The target is the eukaryotic 60S ribosome subunit biogenesis protein NIP7.

Target sequence: MRPLTEDETKAVFEKLANYIGKNIVHLIDRDEDDQYCFRLHKDRVYYLPLPMLHLATSVARPNLISLGTCMGKFSKSGKFKLGVTALDWLAKYAKYKVWVKPTGELPFLYGNHVLKAHLGRITEDTPEHQGVVVFSMADVPLGFGATARSTIQTRDLDPAGIVVFHQADVGEYLRDEETMF

Starting nanobody, numbered sequentially along the chain: QVQLVESGGGLVQPGGSLRLSCVASGFTDSGSPKVVYGWFRQAPGKEREGLSRIYSIEEGLTSYSDSVKGRFTISRDNAKNTVYLQMNSLKPEDTAVYYCARSEELSRLEESYAYWGQGTQVTVSS

Predicted starting complex, target first:
């Protein structure tokens, strides 16, 4: 595992900030006894406690024991893509949120977009084309995506209109047996 | 030659205000997201205390210790390569030498700061 370069750090932080905004400060400016770091292993970015990094480097085994969170992967073009394994951190610090009705949970978990008919709640003043975390009405994180409509635009939207473009969901664990760890 | 030079310290009455400046010279300004500027202080007989940090992320994310939150404001003028600390509602317990520091690692740990100014004295007394 190696540190991120400056360009890699910029790409990761820009993508995270698209979902959590200024709350990224809680990931990078942690207390002295609770320090974390970002590390690249192959094409995957991990976010892990600093003491665990020292332990992991001494083990030197491809056991791939989870020592943190796989936040995502870099593509061959050098673009960073958040993965579903980042969902817990995104949900904890989400700036913009969409809640789906119970009838919309399974369609979203099968990779479908969130429709107006399935929209339960949306945060005030959510912009169009904005990173959002998608929750059940019971506040269970289901995944994340990007808004197709702003909050105001959802008021008069046709029931079949798209509110959120799907990007990732927890059902991926069943469909993609490659674990993020 | 890289250096940090603080200025703007002095004597002020309780409830007063001061603005500290830190000029960073000789550093290559890449806009690196790993660069953090911080303000620290050390009162006589006490350990050095981190007060605030400013990052090159989200148009300059800032963080404050509980002891100064709401009274002190860190800011940055990239055109002048200068970091500021606006100190309002000063109290006698704010009396200390104030240091500007630069880290090139994303860490709150004091040892991550490789570059330090020489400090500027702030004295708050009636």
């Amino acid at each position: 595992m190696r540190p991120l370069t400056e360009d890699e750090t910029k790409a990761v932080f820009e993508k995270l900030a698209n979902y959590i905004g200024k709350n990224i400060v809680h990931l990078i400016d942690r207390d002295e006894d609770d320090q974390y770091c970002f590390r690249l292993h192959k094409d995957r970015v991990y976010y892990l406690p600093l003491p665990m990094l020292h332990l992991a480097t001494s083990v030197a085994r491809p056991n791939l024991i989870s020592l943190g969170t796989c936040m995502g992967k870099f593509s061959k073009s050098g673009k960073f893509k958040l993965g579903v394994t980042a969902l817990d951190w995104l949900a904890k610090y989400a700036k913009y949120k969409v809640w789906v009705k119970p009838t919309g949970e399974l369609p979203f978990l099968y990779g479908n977009h969130v429709l107006k008919a399935h929209l339960g709640r949306i945060t005030e003043d959510t912009p169009e084309h904005q990173g959002v975390v998608v929750f059940s009405m019971a506040d269970v994180p289901l995944g994340f995506g990007a808004t197709a409509r702003s909050t105001i635009q959802t008021r008069d939207l046709d029931p079949a209109g798209i509110v959120v473009f799907h990007q990732a969901d927890v059902g991926e664990y069943l469909r993609d047996e490659e674990t993020m760890f | 030659q890289v250096q940090l030079v603080e200025s703007g310290g002095g004597l002020v009455q309780p409830g007063g205000s001061l603005r500290l400046s830190c000029v960073a010279s000789g550093f290559t300004d890449s806009g690196s997201p790993k660069v953090v500027y911080g303000w620290f202080r050390q009162a006589p007989g006490k350990e050095r205390e981190g007060l605030s940090r400013i990052y090159s992320i989200e148009e300059g994310l800032t963080s404050y210790s509980d002891s100064v939150k709401g009274r002190f404001t860190i800011s940055r003028d990239n055109a002048k390569n200068t970091v500021y600390l606006q100190m309002n509602s000063l109290k006698p317990e704010d009396t200390a030498v104030y240091y500007c520091a630069r880290s090139e690692e994303l860490s709150r740990l004091e040892e991550s700061y490789a570059y330090w100014g020489q400090g500027t004295q702030v004295t708050v007394s009636s």

All structures and outcomes here are computed predictions, and no binding was measured.

## Variant 1: R53N and L109E

The starting nanobody is the first template, the running best against which swaps are compared. R53N replaces a CDR2 arginine that forms a salt bridge with target Asp29, and L109E replaces a CDR3 leucine lying against target Glu32 and Gln35. Together they are predicted to render the binder far less potent, and both are discarded. No reliable complex emerges. Losing the bridge and placing an acid beside an acidic loop could each be responsible.

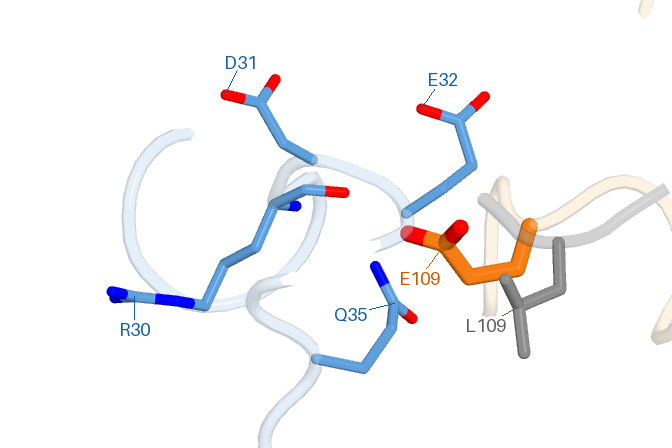
L109E laid onto the template's pose near target Arg30, Asp31, Glu32 and Gln35, with the old side chain gray, the new one orange and target residues blue. Throughout, dashed lines are the polar contacts of just the one model drawn; a bond that most other predictions lack is treated as absent in the text.

## Variant 2: E58L

E58L replaces a CDR2 glutamate resting against target Ala17 and Gly21. In the prediction, the mutant looks like an improvement, and it becomes the template. Leu58 keeps both contacts and adds target Lys22. A nonpolar side chain probably suits these small residues and the lysine's hydrocarbon stem, whereas a carboxylate is costly to shield from water.

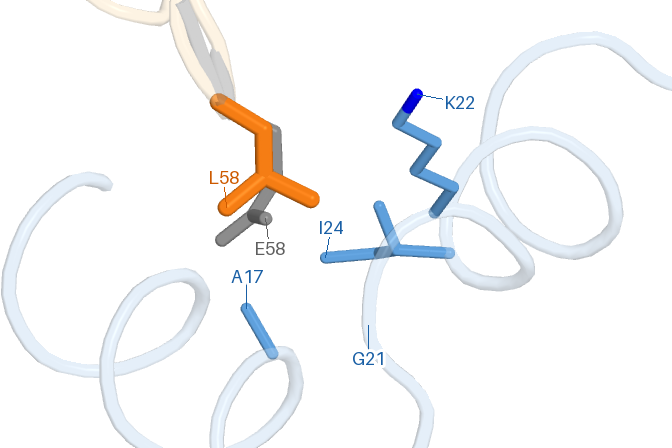
E58L beside target Ala17, Gly21, Lys22 and Ile24.

## Variant 3: L106I

L106I alters the CDR3 leucine that meets Phe13 on a target helix. The computed effect on binding is strongly negative, so Leu106 stays. Ile106 touches target Phe13, Ile28 and Asp29, but binder Tyr55 trades target Ile28 for Val25, binder Ser63 loses its hydrogen bond to target Asp29, and binder Leu109 leaves target Gln35. Branching closer to the backbone may unsettle the surrounding fit.

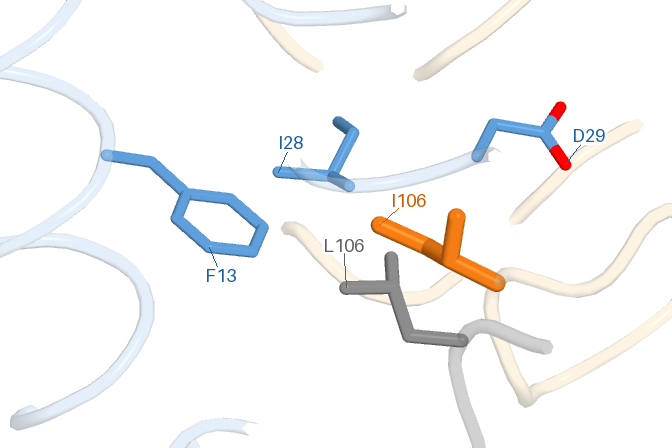
L106I with target Phe13, Ile28 and Asp29.

## Variant 4: G31R

G31R replaces a CDR1 glycine that has no persistent contact with the target. The swap is predicted to leave the binder neither more nor less potent, and the template is unchanged. Arg31 also finds no lasting partner, which suggests that it faces solvent.

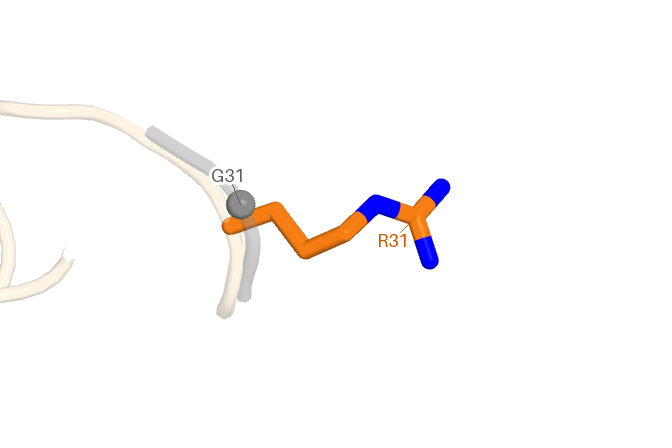
G31R, with no target residue near enough to draw.

## Variant 5: R108Q

R108Q removes a CDR3 arginine that forms salt bridges with target Asp29 and Asp31, hydrogen-bonds to the backbone of target Arg30, and lies along that residue and Glu32. As modelled, the mutant looks like a step backward and is dropped. Gln108 keeps the backbone bond and touches target Gln35, but both bridges disappear. This acidic loop appears to favor a positive partner.

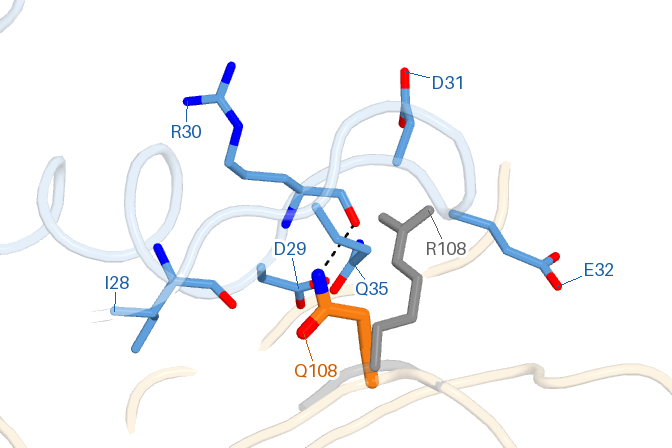
R108Q among target Asp29, Arg30, Asp31, Glu32 and Gln35.

## Variant 6: S32T and L109S

S32T alters a CDR1 serine hydrogen-bonded to target Glu6, while L109S shortens the leucine beside target Glu32 and Gln35. Their predicted effect on binding is strongly negative, and neither is kept. The binder cannot be placed with confidence. Serine offers less packing surface than leucine, but the added methyl of Thr32 might also interfere.

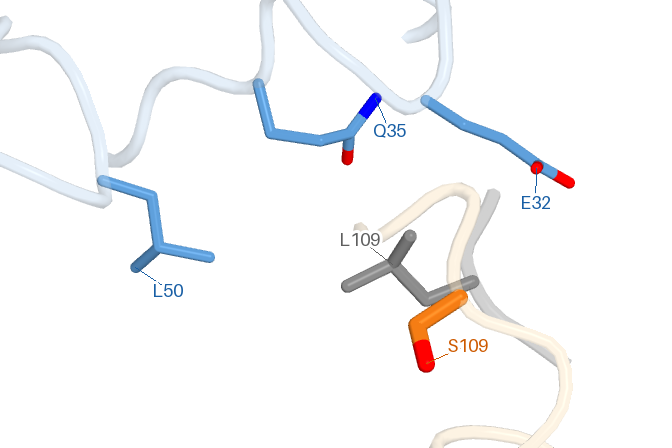
L109S laid onto the template's pose near target Glu32, Gln35 and Leu50.

## Variant 7: Y55H and L61S

In CDR2, Y55H replaces a tyrosine that covers target Ile28 and Asp29 and hydrogen-bonds to the latter, and L61S replaces a leucine against target Lys22 and Val25. The pair is predicted to make the binder far less potent and is set aside. No dependable binding geometry results. Both new residues are smaller and more polar, so either may cover this largely nonpolar helix face poorly.

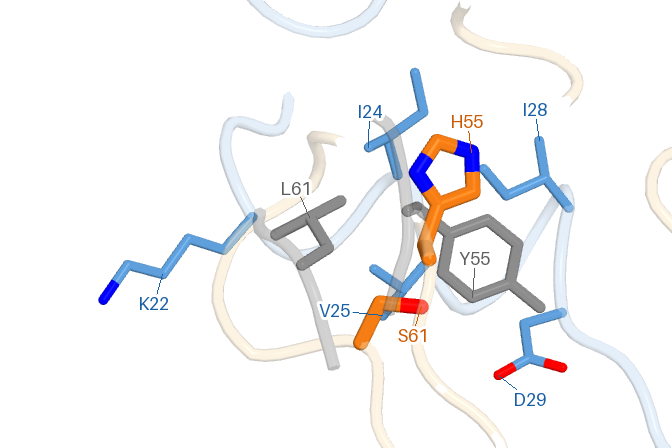
L61S and Y55H with target Lys22, Ile24, Val25, Ile28 and Asp29.

## Variant 8: L61V

L61V trims the same leucine, next to target Lys22 and Val25. The mutant looks like a wash in the prediction, and Leu61 remains. Val61 holds both contacts, while binder Arg108 gains packing against target Asp31 and binder Lys34 loses target Thr9. A smaller nonpolar side chain seems sufficient here.

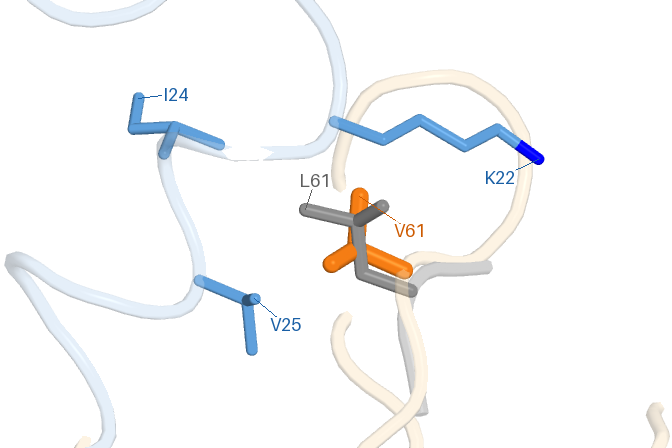
L61V beside target Lys22, Ile24 and Val25.

## Variant 9: L58I and L106V

L58I changes the leucine on target Ala17, Gly21 and Lys22, and L106V changes the one on target Phe13. The modelled effect on binding is strongly negative, and both leucines stay. There is no trustworthy pose to inspect. Valine branches near the backbone, as isoleucine does in variant 3, which casts suspicion on position 106 without clearing L58I.

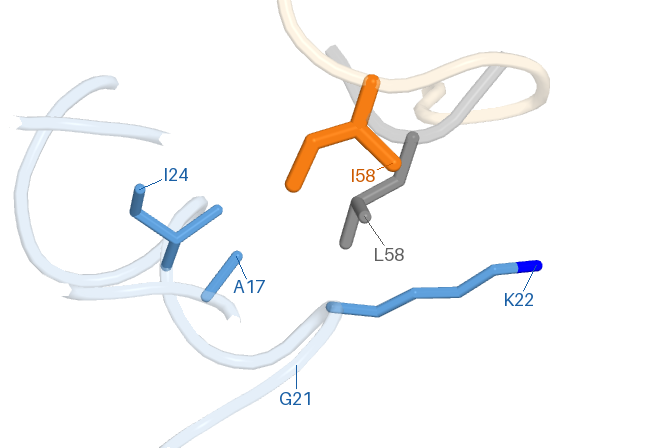
L58I with target Ala17, Gly21, Lys22 and Ile24.

## Variant 10: P33S and K34V

In CDR1, P33S replaces a proline against target Thr9 and Lys10. K34V replaces a lysine that touches target Thr9 and hydrogen-bonds to the backbone of target Leu4. The swaps are expected to render the binder far less potent and are discarded.

Ser33 only grazes target Glu6, and Val34 meets target Glu6 and Thr9 without the backbone bond. Binder Ser32 loses its bond to target Glu6, and binder Tyr55 disengages from target Asp29. New packing of Leu58 on target Ile24 and Arg108 on target Asp29 apparently cannot offset the lost hydrogen bonds.

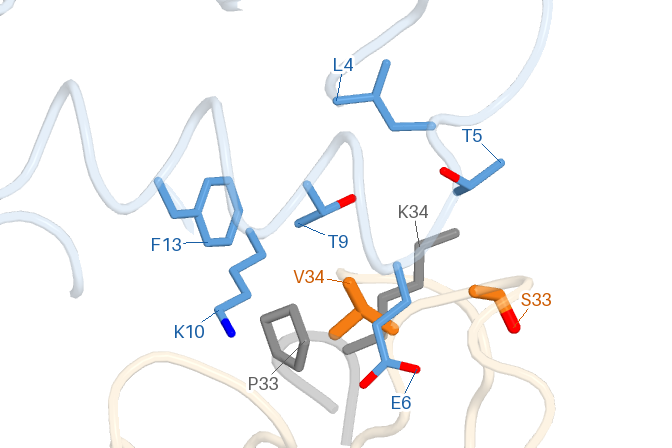
K34V and P33S near target Leu4, Glu6, Thr9 and Lys10.

## Variant 11: G31R and S107T

G31R again replaces the glycine with no lasting target contact, now alongside S107T at a CDR3 serine that only brushes target Gln35 in this template. The double mutant looks like an improvement in predicted binding, and both swaps enter the template. Thr107 hydrogen-bonds to target Gln35, while Arg31 remains unengaged. Because G31R alone is neutral, the gain probably depends on threonine, whose methyl may help orient its hydroxyl, although a joint effect is possible.

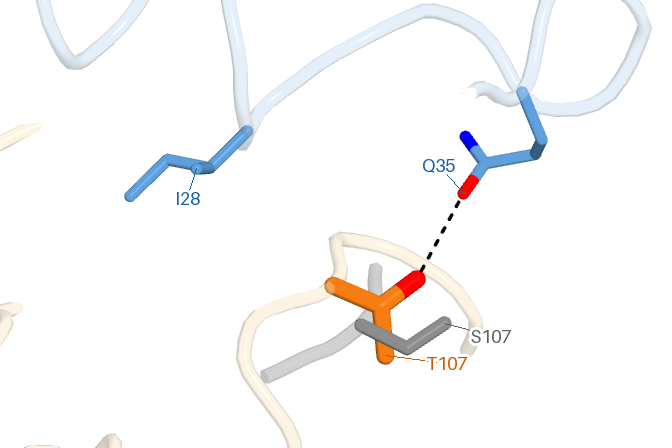
S107T with target Ile28 and Gln35.

## Variant 12: R53G and E59G

R53G removes the arginine that lies against target Asp29 and pairs with its charge, and E59G removes a CDR2 glutamate in marginal contact with target Lys22. The computed effect on binding is strongly negative, so the template stands. The binder finds no well-defined placement. As in variant 1, the lost salt bridge is a plausible cause, but two new glycines could also loosen CDR2.

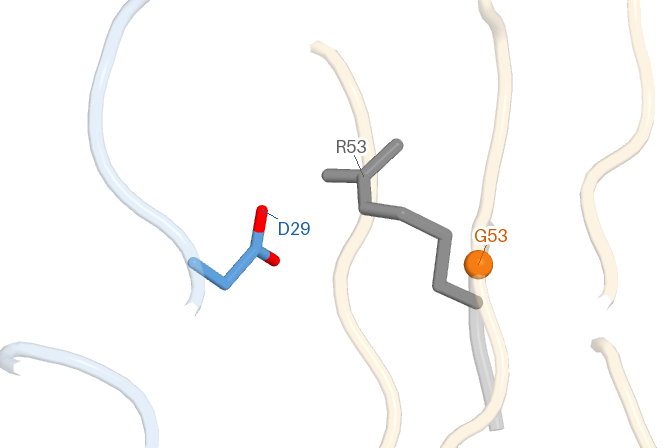
R53G beside target Asp29.

## Variant 13: P33S and K34R

P33S replaces the proline, which now rests on target Glu6, and K34R replaces the lysine that engages target Thr9 and the Leu4 backbone. The pair is predicted to leave the binder about as potent as before and is not adopted. Ser33 hydrogen-bonds to target Glu6 through its own backbone, Arg34 keeps the lysine's contacts and adds target Glu6, and binder Tyr55 gains target Val25. The contrast with variant 10, though on a different template, suggests that position 34 needs a long hydrogen-bond donor.

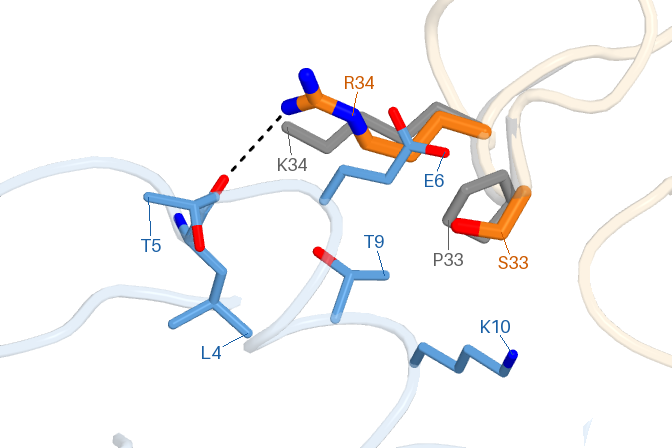
K34R and P33S near target Leu4, Glu6, Thr9 and Lys10.

## Variant 14: K34R and T107S

K34R again replaces the lysine at target Leu4 and Thr9, while T107S reverts the threonine bonded to target Gln35. As modelled, this mutant looks like a large step backward and is dropped. Arg34 and Ser107 reproduce the earlier contacts, which therefore do not explain the result. Since Arg34 is tolerated alongside Ser33, losing Thr107 is the likelier cause, though it is not tested alone.

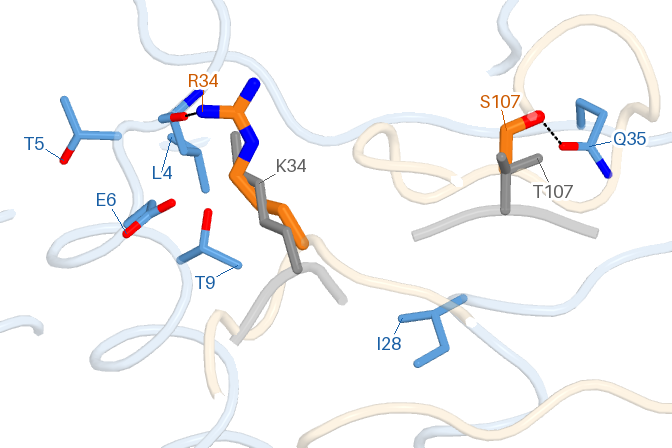
K34R and T107S with target Leu4, Glu6, Thr9, Ile28 and Gln35.

## Variant 15: L106Y

L106Y puts an aromatic ring in place of the leucine that now spans target Phe13 and Ile28. The predicted effect on binding is strongly negative, and Leu106 is retained. Tyr106 reaches target Thr9, Phe13 and Phe38 but gives up Ile28. Taken with the isoleucine and valine variants, this suggests that leucine's shape matters more than added contacts.

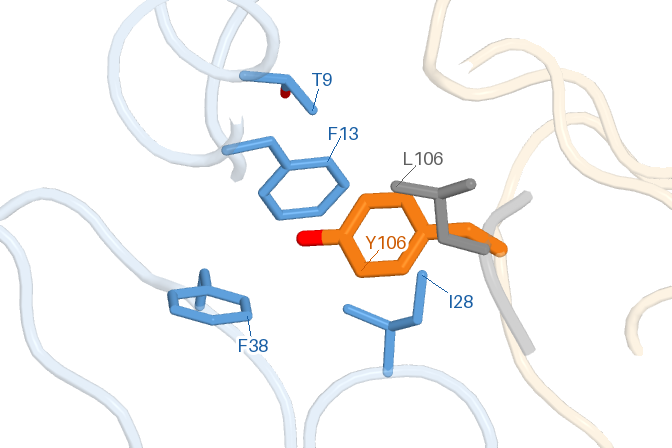
L106Y among target Thr9, Phe13, Ile28 and Phe38.

## Variant 16: L58E

L58E restores the original glutamate where leucine currently lies against target Lys22. The swap is predicted to render the binder far less potent, so Leu58 stays. Glu58 touches target Gly21 and forms no salt bridge with the lysine. Binder Pro33 shifts from target Glu6 to Phe13, and binder Arg53 loses its packing against target Asp29. The result supports the nonpolar preference inferred from variant 2.

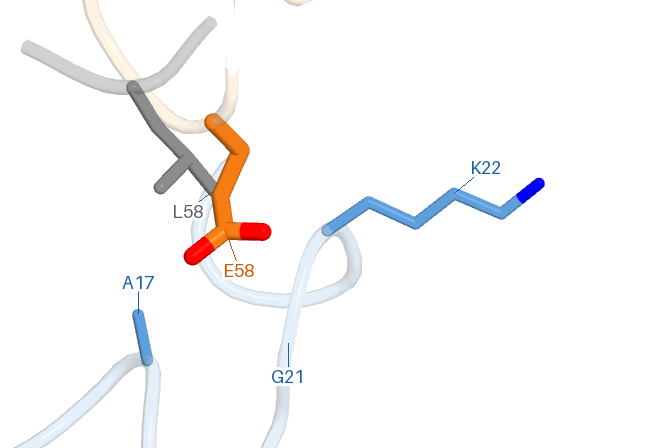
L58E beside target Ala17, Gly21 and Lys22.

## Variant 17: S112A

S112A removes the hydroxyl from a CDR3 serine with no sustained target contact. In the prediction, the mutant looks like an improvement, and it becomes the template. Ala112 likewise has no regular partner on the target, although binder Leu58 gains target Ile24. The contacts offer no direct explanation, and an effect on CDR3 conformation is only a possibility.

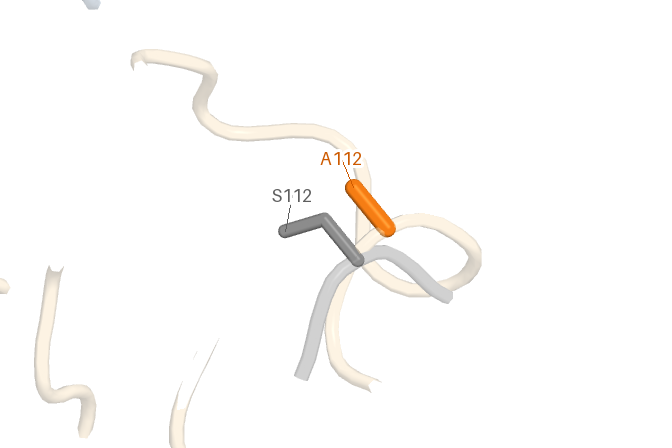
S112A, with no target residue near enough to draw.

## Variant 18: Y55L

Y55L replaces the tyrosine that lies over target Ile28 and Asp29 and hydrogen-bonds to that aspartate. The expected effect on binding is strongly negative, and Tyr55 is kept. No convincing complex is obtained. Nonpolar bulk alone seems inadequate, although the swap does not distinguish the ring's role from the hydroxyl's.

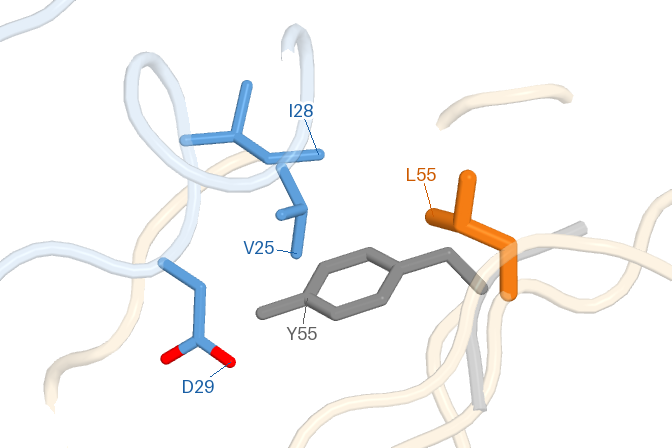
Y55L laid onto the template's pose near target Val25, Ile28 and Asp29.

## The resulting design

The best design is variant 17, which carries G31R, E58L, S107T and S112A. It is predicted to bind far better than the starting nanobody, and its interface is modelled with confidence.

Final sequence: QVQLVESGGGLVQPGGSLRLSCVASGFTDSRSPKVVYGWFRQAPGKEREGLSRIYSILEGLTSYSDSVKGRFTISRDNAKNTVYLQMNSLKPEDTAVYYCARSEELTRLEEAYAYWGQGTQVTVSS

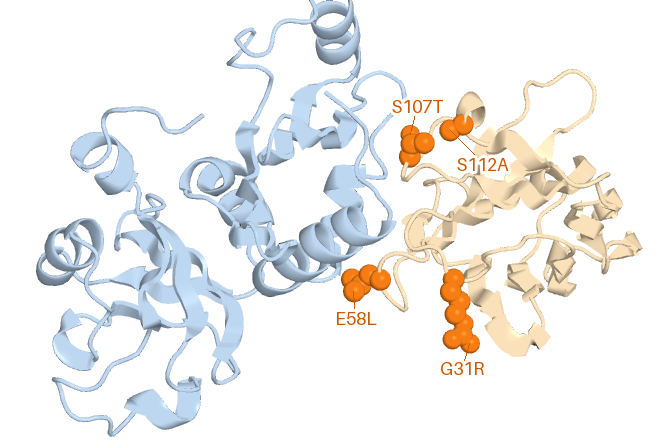
The whole final complex, with the target pale blue, the binder pale orange and side chains that differ from the start as orange spheres.

## What the predictions favor

At the target's acidic loop, the predictions favor positive charge and hydrogen-bond donors. Binder Arg108 pairs with target Asp29 and Asp31, while binder Arg53, Tyr55 and Ser63 also converge on target Asp29. Single swaps support Arg108 and Tyr55, whereas the case for Arg53 rests on paired swaps. Paired swaps also point to Thr107, bonded to target Gln35, and Leu109, against target Glu32 and Gln35.

Along the target's helices, they favor nonpolar side chains of suitable shape. Binder Leu106 fits target Phe13 and Ile28, Leu58 covers target Lys22 and Ile24, and position 61 accepts leucine or valine against target Lys22 and Val25. In CDR1, position 34 appears to need a long donor such as lysine to reach the backbone of target Leu4. Alanine is preferred to serine at binder position 112, despite having no direct partner.

The clearest changes to avoid in the binder are glutamate at 58, isoleucine or tyrosine at 106, leucine at 55 and loss of the charge at 108. With less certainty, the predictions also disfavor removing Arg53, returning Thr107 to serine, placing valine at 34, and putting an acidic or small polar residue at 109.